Interviewer: The target is the rhodanese domain of Saccharomyces cerevisiae thiosulfate sulfurtransferase TUM1: KVHRIVPVDATWYLPSWKLDNKVDFLTKPRIPNSIFFDIDAISDKKSPYPHMFPTKKVFDDAMSNLGVQKDDILVVYDRVGNFSSPRCAWTLGVMGHPKVYLLNNFNQYREFKYPLDS

The starting minibinder is: MKLSEAADKIFNFIMDGKAGDKEVIKEVDEALKSLSKEELKELKKLVSISAKNFVKVNDLSDPDIQGIIKLYKKILSQ

Designer: All structures and binding changes here are computed by a model that judges predicted interfaces, not measured.

Interviewer: What does V to E at position 57, in the binder's third helix, do?

Designer: The valine rests against target V80 and N107. The edit is predicted to be harmless, without a gain, so the parent sequence stays. Glutamate leaves V80 but hydrogen-bonds to target N105, N107 and the G81 backbone, perhaps an even trade.

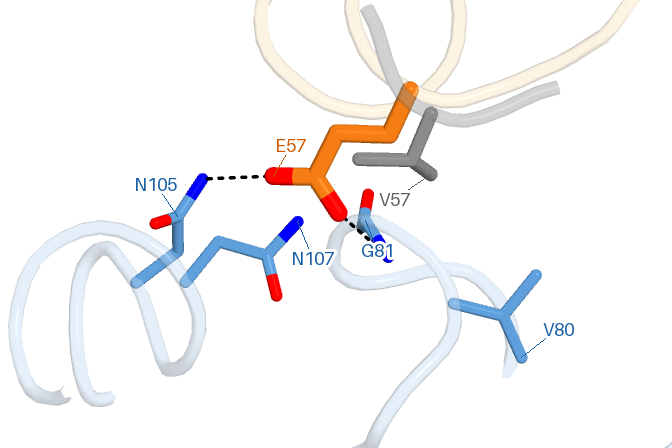
V to E at position 57, with the old side chain gray, the new one orange, and target V80, G81, N105 and N107 blue. In every panel, a dashed line is a polar contact in that particular model; the discussion ignores those that don't recur across predictions.

Interviewer: What if that edit joins L to G at position 3 and F to L at position 11?

Designer: Binder L3 grazes target F53 and V94, while F11, in the first helix, meets target P86, R87 and W90. Predicted binding is about unchanged, and nothing is kept. Glycine makes no lasting contact, but leucine retains R87 and W90, which may suffice.

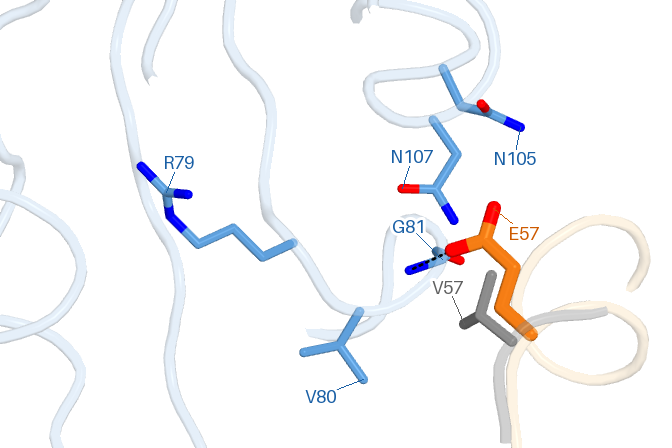
V to E at position 57, with target R79, V80, G81, N105 and N107.

Interviewer: And I to N at position 65?

Designer: This fourth-helix isoleucine leans on target W17. The mutant is far less likely to bind, by the model, and is dropped. No reliable binding arrangement emerges. A polar amide may suit neither the tryptophan ring nor the binder's own packing.

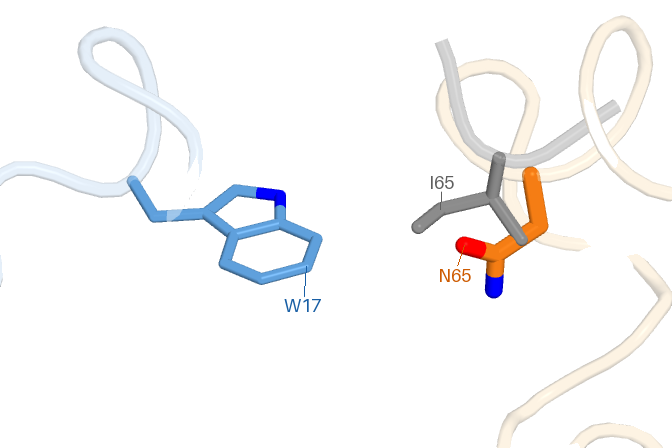
I to N at position 65, with target W17.

Interviewer: How about D to L at position 64 with Y to M at position 72?

Designer: In the fourth helix, D64 touches target L14 and hydrogen-bonds to S16, while binder Y72 brushes target N82 and F83. The pair is predicted to be very damaging and is discarded. The model cannot place this binder with confidence, and neither edit can be blamed alone.

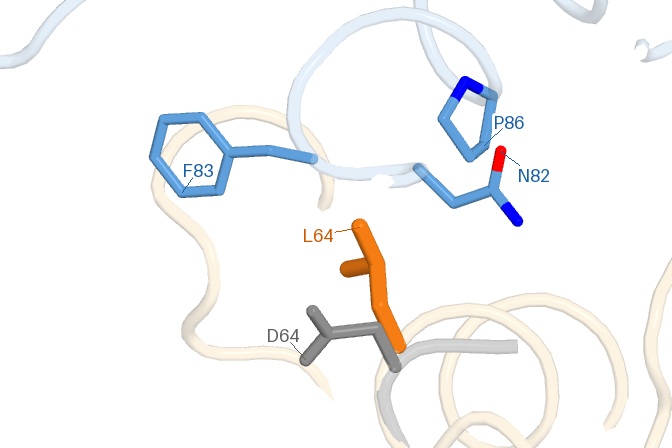
D to L at position 64, with the old binder overlaid on the new pose, and target N82, F83 and P86.

Interviewer: What about D to E at position 29 and E to Q at position 42?

Designer: These sit in the second and third helices, neither in steady touch with the target. The pair is predicted to boost binding and enters the parent sequence. Binder E29 remains uninvolved, while Q42 settles against target W90. A neutral amide may suit that ring better than a charge, though its contribution isn't isolated.

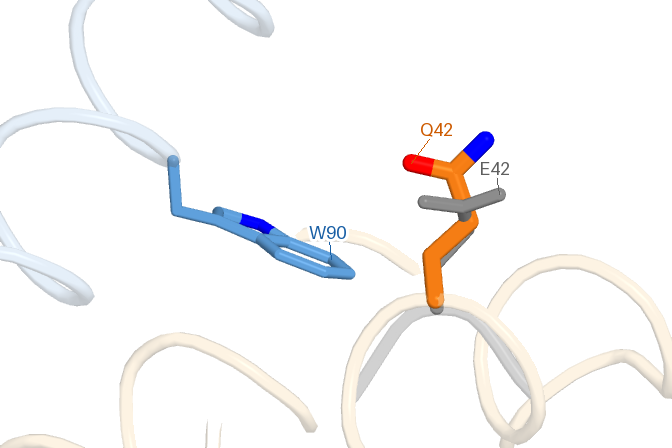
E to Q at position 42, with target W90.

Interviewer: Take D to A at position 8, S to L at position 50 and Y to F at position 72.

Designer: First-helix D8 contacts target M52 and F53, hydrogen-bonds to the F53 backbone and forms a salt bridge with R87. Binder S50 bonds to the target's N82 backbone, and binder Y72 makes only glancing contact. The result is a large predicted loss, so the parent sequence stands. There is no dependable structure, but each edit removes a polar group, and lost hydrogen bonds are a plausible cause.

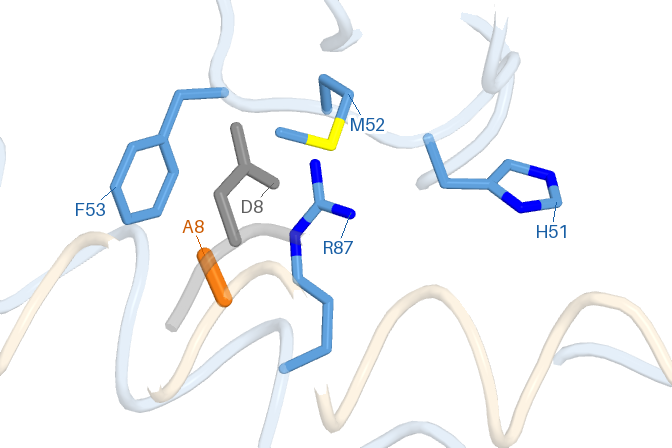
D to A at position 8, with target H51, M52, F53 and R87.

Interviewer: And N to I at position 58 with D to Y at position 62?

Designer: Both loop residues skim target W17, and N58 also skims target V80. The pair is predicted to be very harmful and is set aside. Both replacements press closer to those partners, but the binder shifts, separating its D8 from target M52 and the F53 backbone. Local hydrophobic packing may come at the expense of distant contacts.

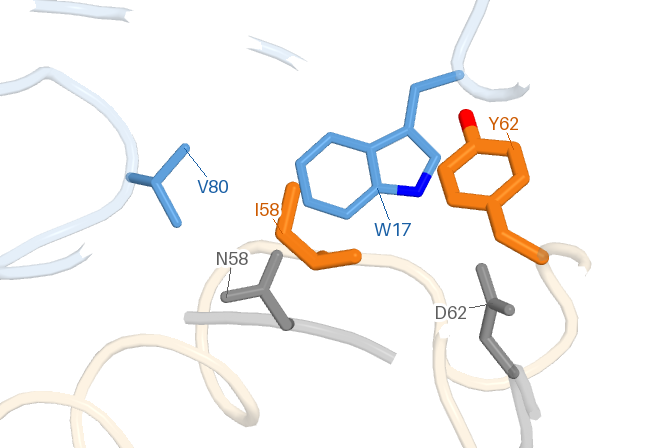
N to I at position 58 and D to Y at position 62, with target W17 and V80.

Interviewer: Suppose D to A at position 8 comes with F to Y at position 11 and I to V at position 14?

Designer: Binder D8 pairs with target R87, F11 lies against target P86, R87 and W90, and I14 meets target F83. This mutant is predicted to diminish binding sharply and isn't kept. Valine still reaches F83, but tyrosine loses W90, and alanine loses the salt bridge and backbone hydrogen bond. Both mutants with A8 fare badly, implicating it without proof.

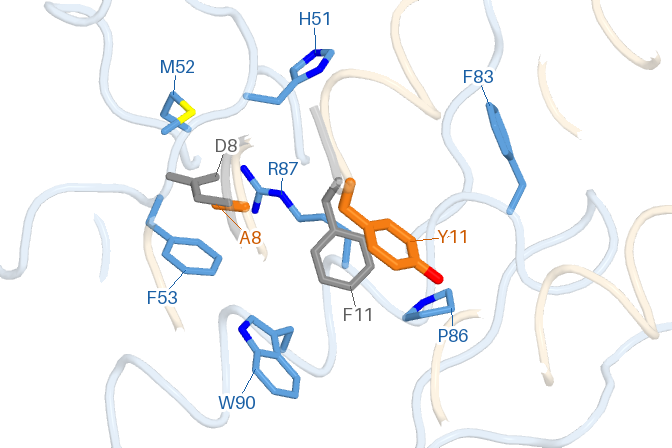
D to A at position 8 and F to Y at position 11, with target F53, P86, R87 and W90.

Interviewer: What does N to V at position 58 do alone?

Designer: The asparagine lightly touches target W17 and V80. The edit is a predicted loss and is left behind. Valine only grazes V80, and binder I14 and M15 lose target F83. Both branched hydrophobic replacements accompany losses, so asparagine may support the loop's shape.

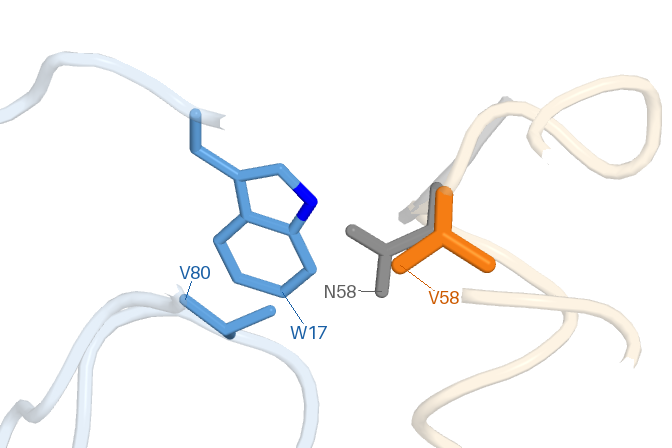
N to V at position 58, with target W17 and V80.

Interviewer: And D to E at position 8 with M to G at position 15?

Designer: Binder D8 holds the salt bridge, while M15 nestles among target residues including W12, I39, F83 and R87. The mutant is less likely to bind, by the model, and is dropped. Glutamate keeps the bond to target F53 but not the salt bridge, and glycine gives up most of methionine's packing. Either could account for the loss.

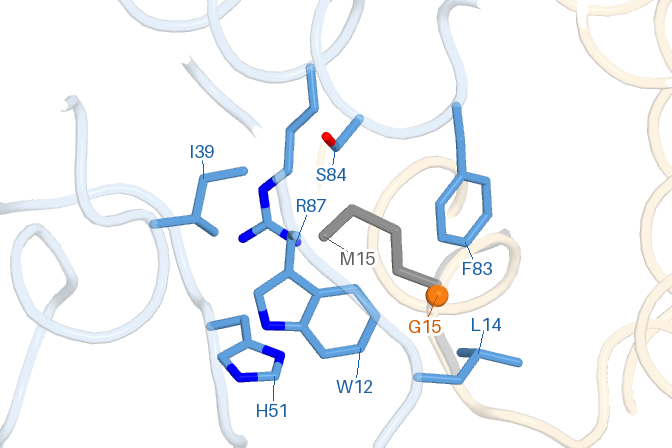
M to G at position 15, with target W12, I39, H51, F83 and R87.

Interviewer: How does D to S at position 16 fare?

Designer: This loop aspartate just reaches target L14. The edit brings a slight predicted gain and joins the parent sequence. Serine touches L14 just as faintly, while binder N12 gains contact with target H51 and a hydrogen bond to the P50 backbone. Any benefit seems indirect.

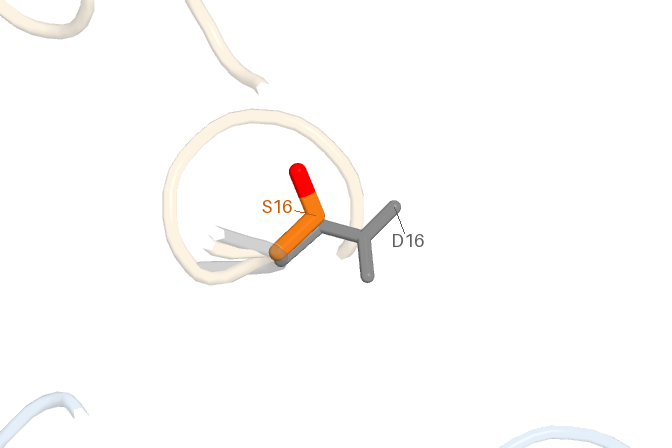
D to S at position 16, with no target residue near enough to draw.

Interviewer: What about S to A at position 48 with I to V at position 65?

Designer: Third-helix S48 has no stable target partner, and binder I65 rests on target W17. The pair is predicted to be tolerated, with no advantage, and isn't adopted. Alanine makes no contact, and valine only brushes W17. Given the asparagine result, hydrophobic character may matter more here than close contact.

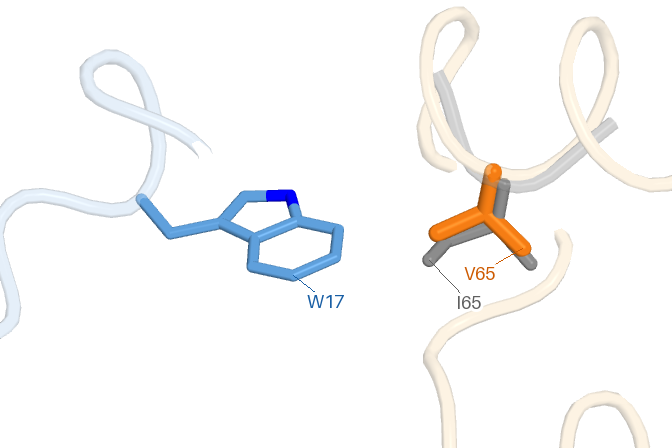
I to V at position 65, with target W17.

Interviewer: And I to V at position 65 with F to A at position 13 and V to P at position 55?

Designer: Binder I65 meets target W17, while F13 and V55, in the first and third helices, have no steady target contact. The combination is predicted to be advantageous and becomes the parent sequence. Binder A13 and P55 stay off the target and V65 eases away from W17, but binder F54 now packs against that ring and D62 hydrogen-bonds to it. A subtle reshaping may be responsible, though no single edit earns the credit.

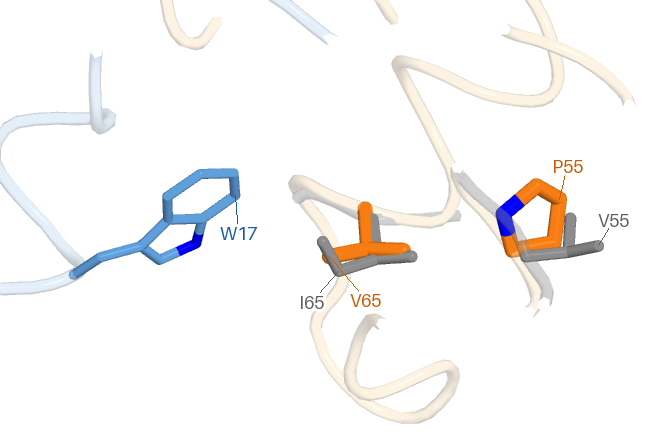
I to V at position 65 and V to P at position 55, with target W17.

Interviewer: What happens with F to L at position 54?

Designer: This third-helix phenylalanine contacts target W17, V80 and F83, and shares a backbone hydrogen bond with G81. The mutant is about as likely to bind, by the model, so the parent sequence stays. Leucine loses both aromatic partners but keeps V80 and the backbone bond, which may be what matters most.

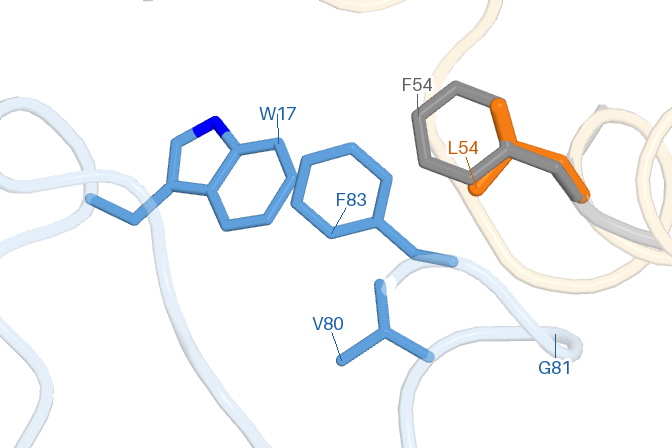
F to L at position 54, with target W17, V80, G81 and F83.

Interviewer: And L to K at position 46?

Designer: The leucine, also in the third helix, lies against target P86, W90 and L102. The edit is predicted to be neutral and isn't kept. Lysine loses L102 but holds P86 and W90, probably because its long carbon chain stands in for leucine.

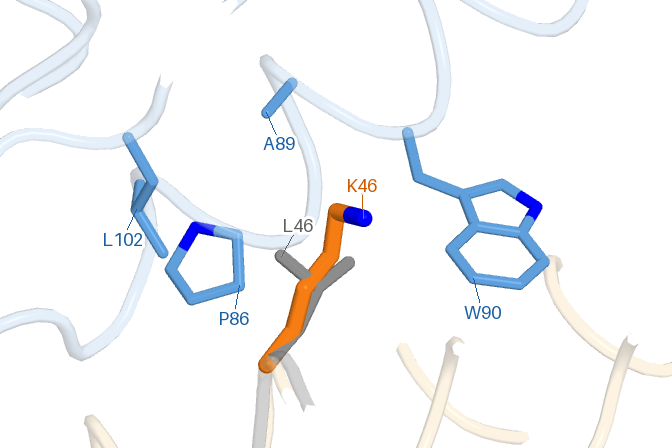
L to K at position 46, with target P86, A89, W90 and L102.

Interviewer: What about L to Y at position 43, F to Y at position 54 and D to M at position 64?

Designer: Binder L43 touches target W90, F54 sits against target W17, V80 and F83, and D64 hydrogen-bonds to target S16. Predicted binding hardly moves, and the parent sequence remains. The tyrosines preserve most contacts, apart from W17, while methionine loses the S16 bond. That bond therefore seems dispensable, which casts some suspicion on position 72 in the earlier paired loss.

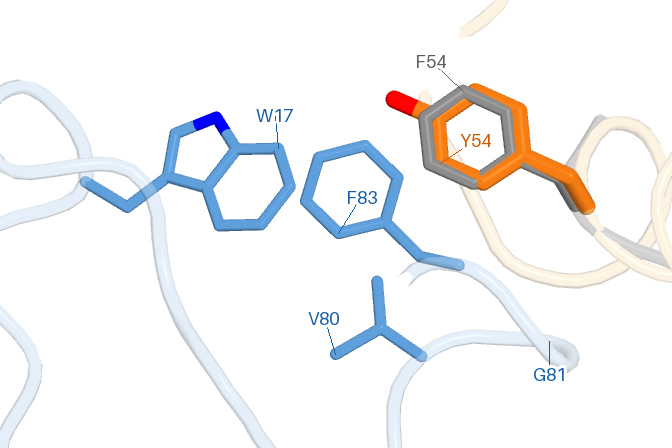
F to Y at position 54, with target W17, V80, G81 and F83.

Interviewer: Which design comes out best overall?

Designer: It carries F to A at position 13, D to S at position 16, D to E at position 29, E to Q at position 42, V to P at position 55 and I to V at position 65. By the model, it is far more likely to bind than the start: MKLSEAADKIFNAIMSGKAGDKEVIKEVEEALKSLSKEELKQLKKLVSISAKNFPKVNDLSDPDVQGIIKLYKKILSQ

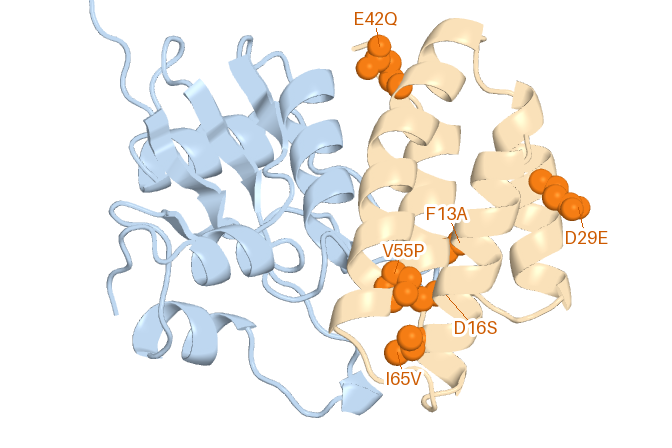
The final complex, with the target pale blue, the binder pale orange and side chains that differ from the start as orange spheres.

Interviewer: So what does this target want from a binder?

Designer: In the first helix, the predictions favor aspartate at position 8 for target R87 and the F53 backbone, a hydrophobic residue at 11 for target W90, and methionine at 15 for the patch around target W12 and I39. That evidence comes from combined edits.

In the third helix, they favor side chains that can lie against target W90 at positions 42, 43 and 46, and a sizeable hydrophobic or aromatic residue at 54 beside target V80. Binder N53 hydrogen-bonds to target N82, N104 and N105, though no mutant tests it.

They also favor keeping the binder's N58, a hydrophobic residue at 65 and, less certainly, Y72. They argue against stripping the side chains at 8 or 15, putting asparagine at 65, or making the loop at 58 and 62 more hydrophobic.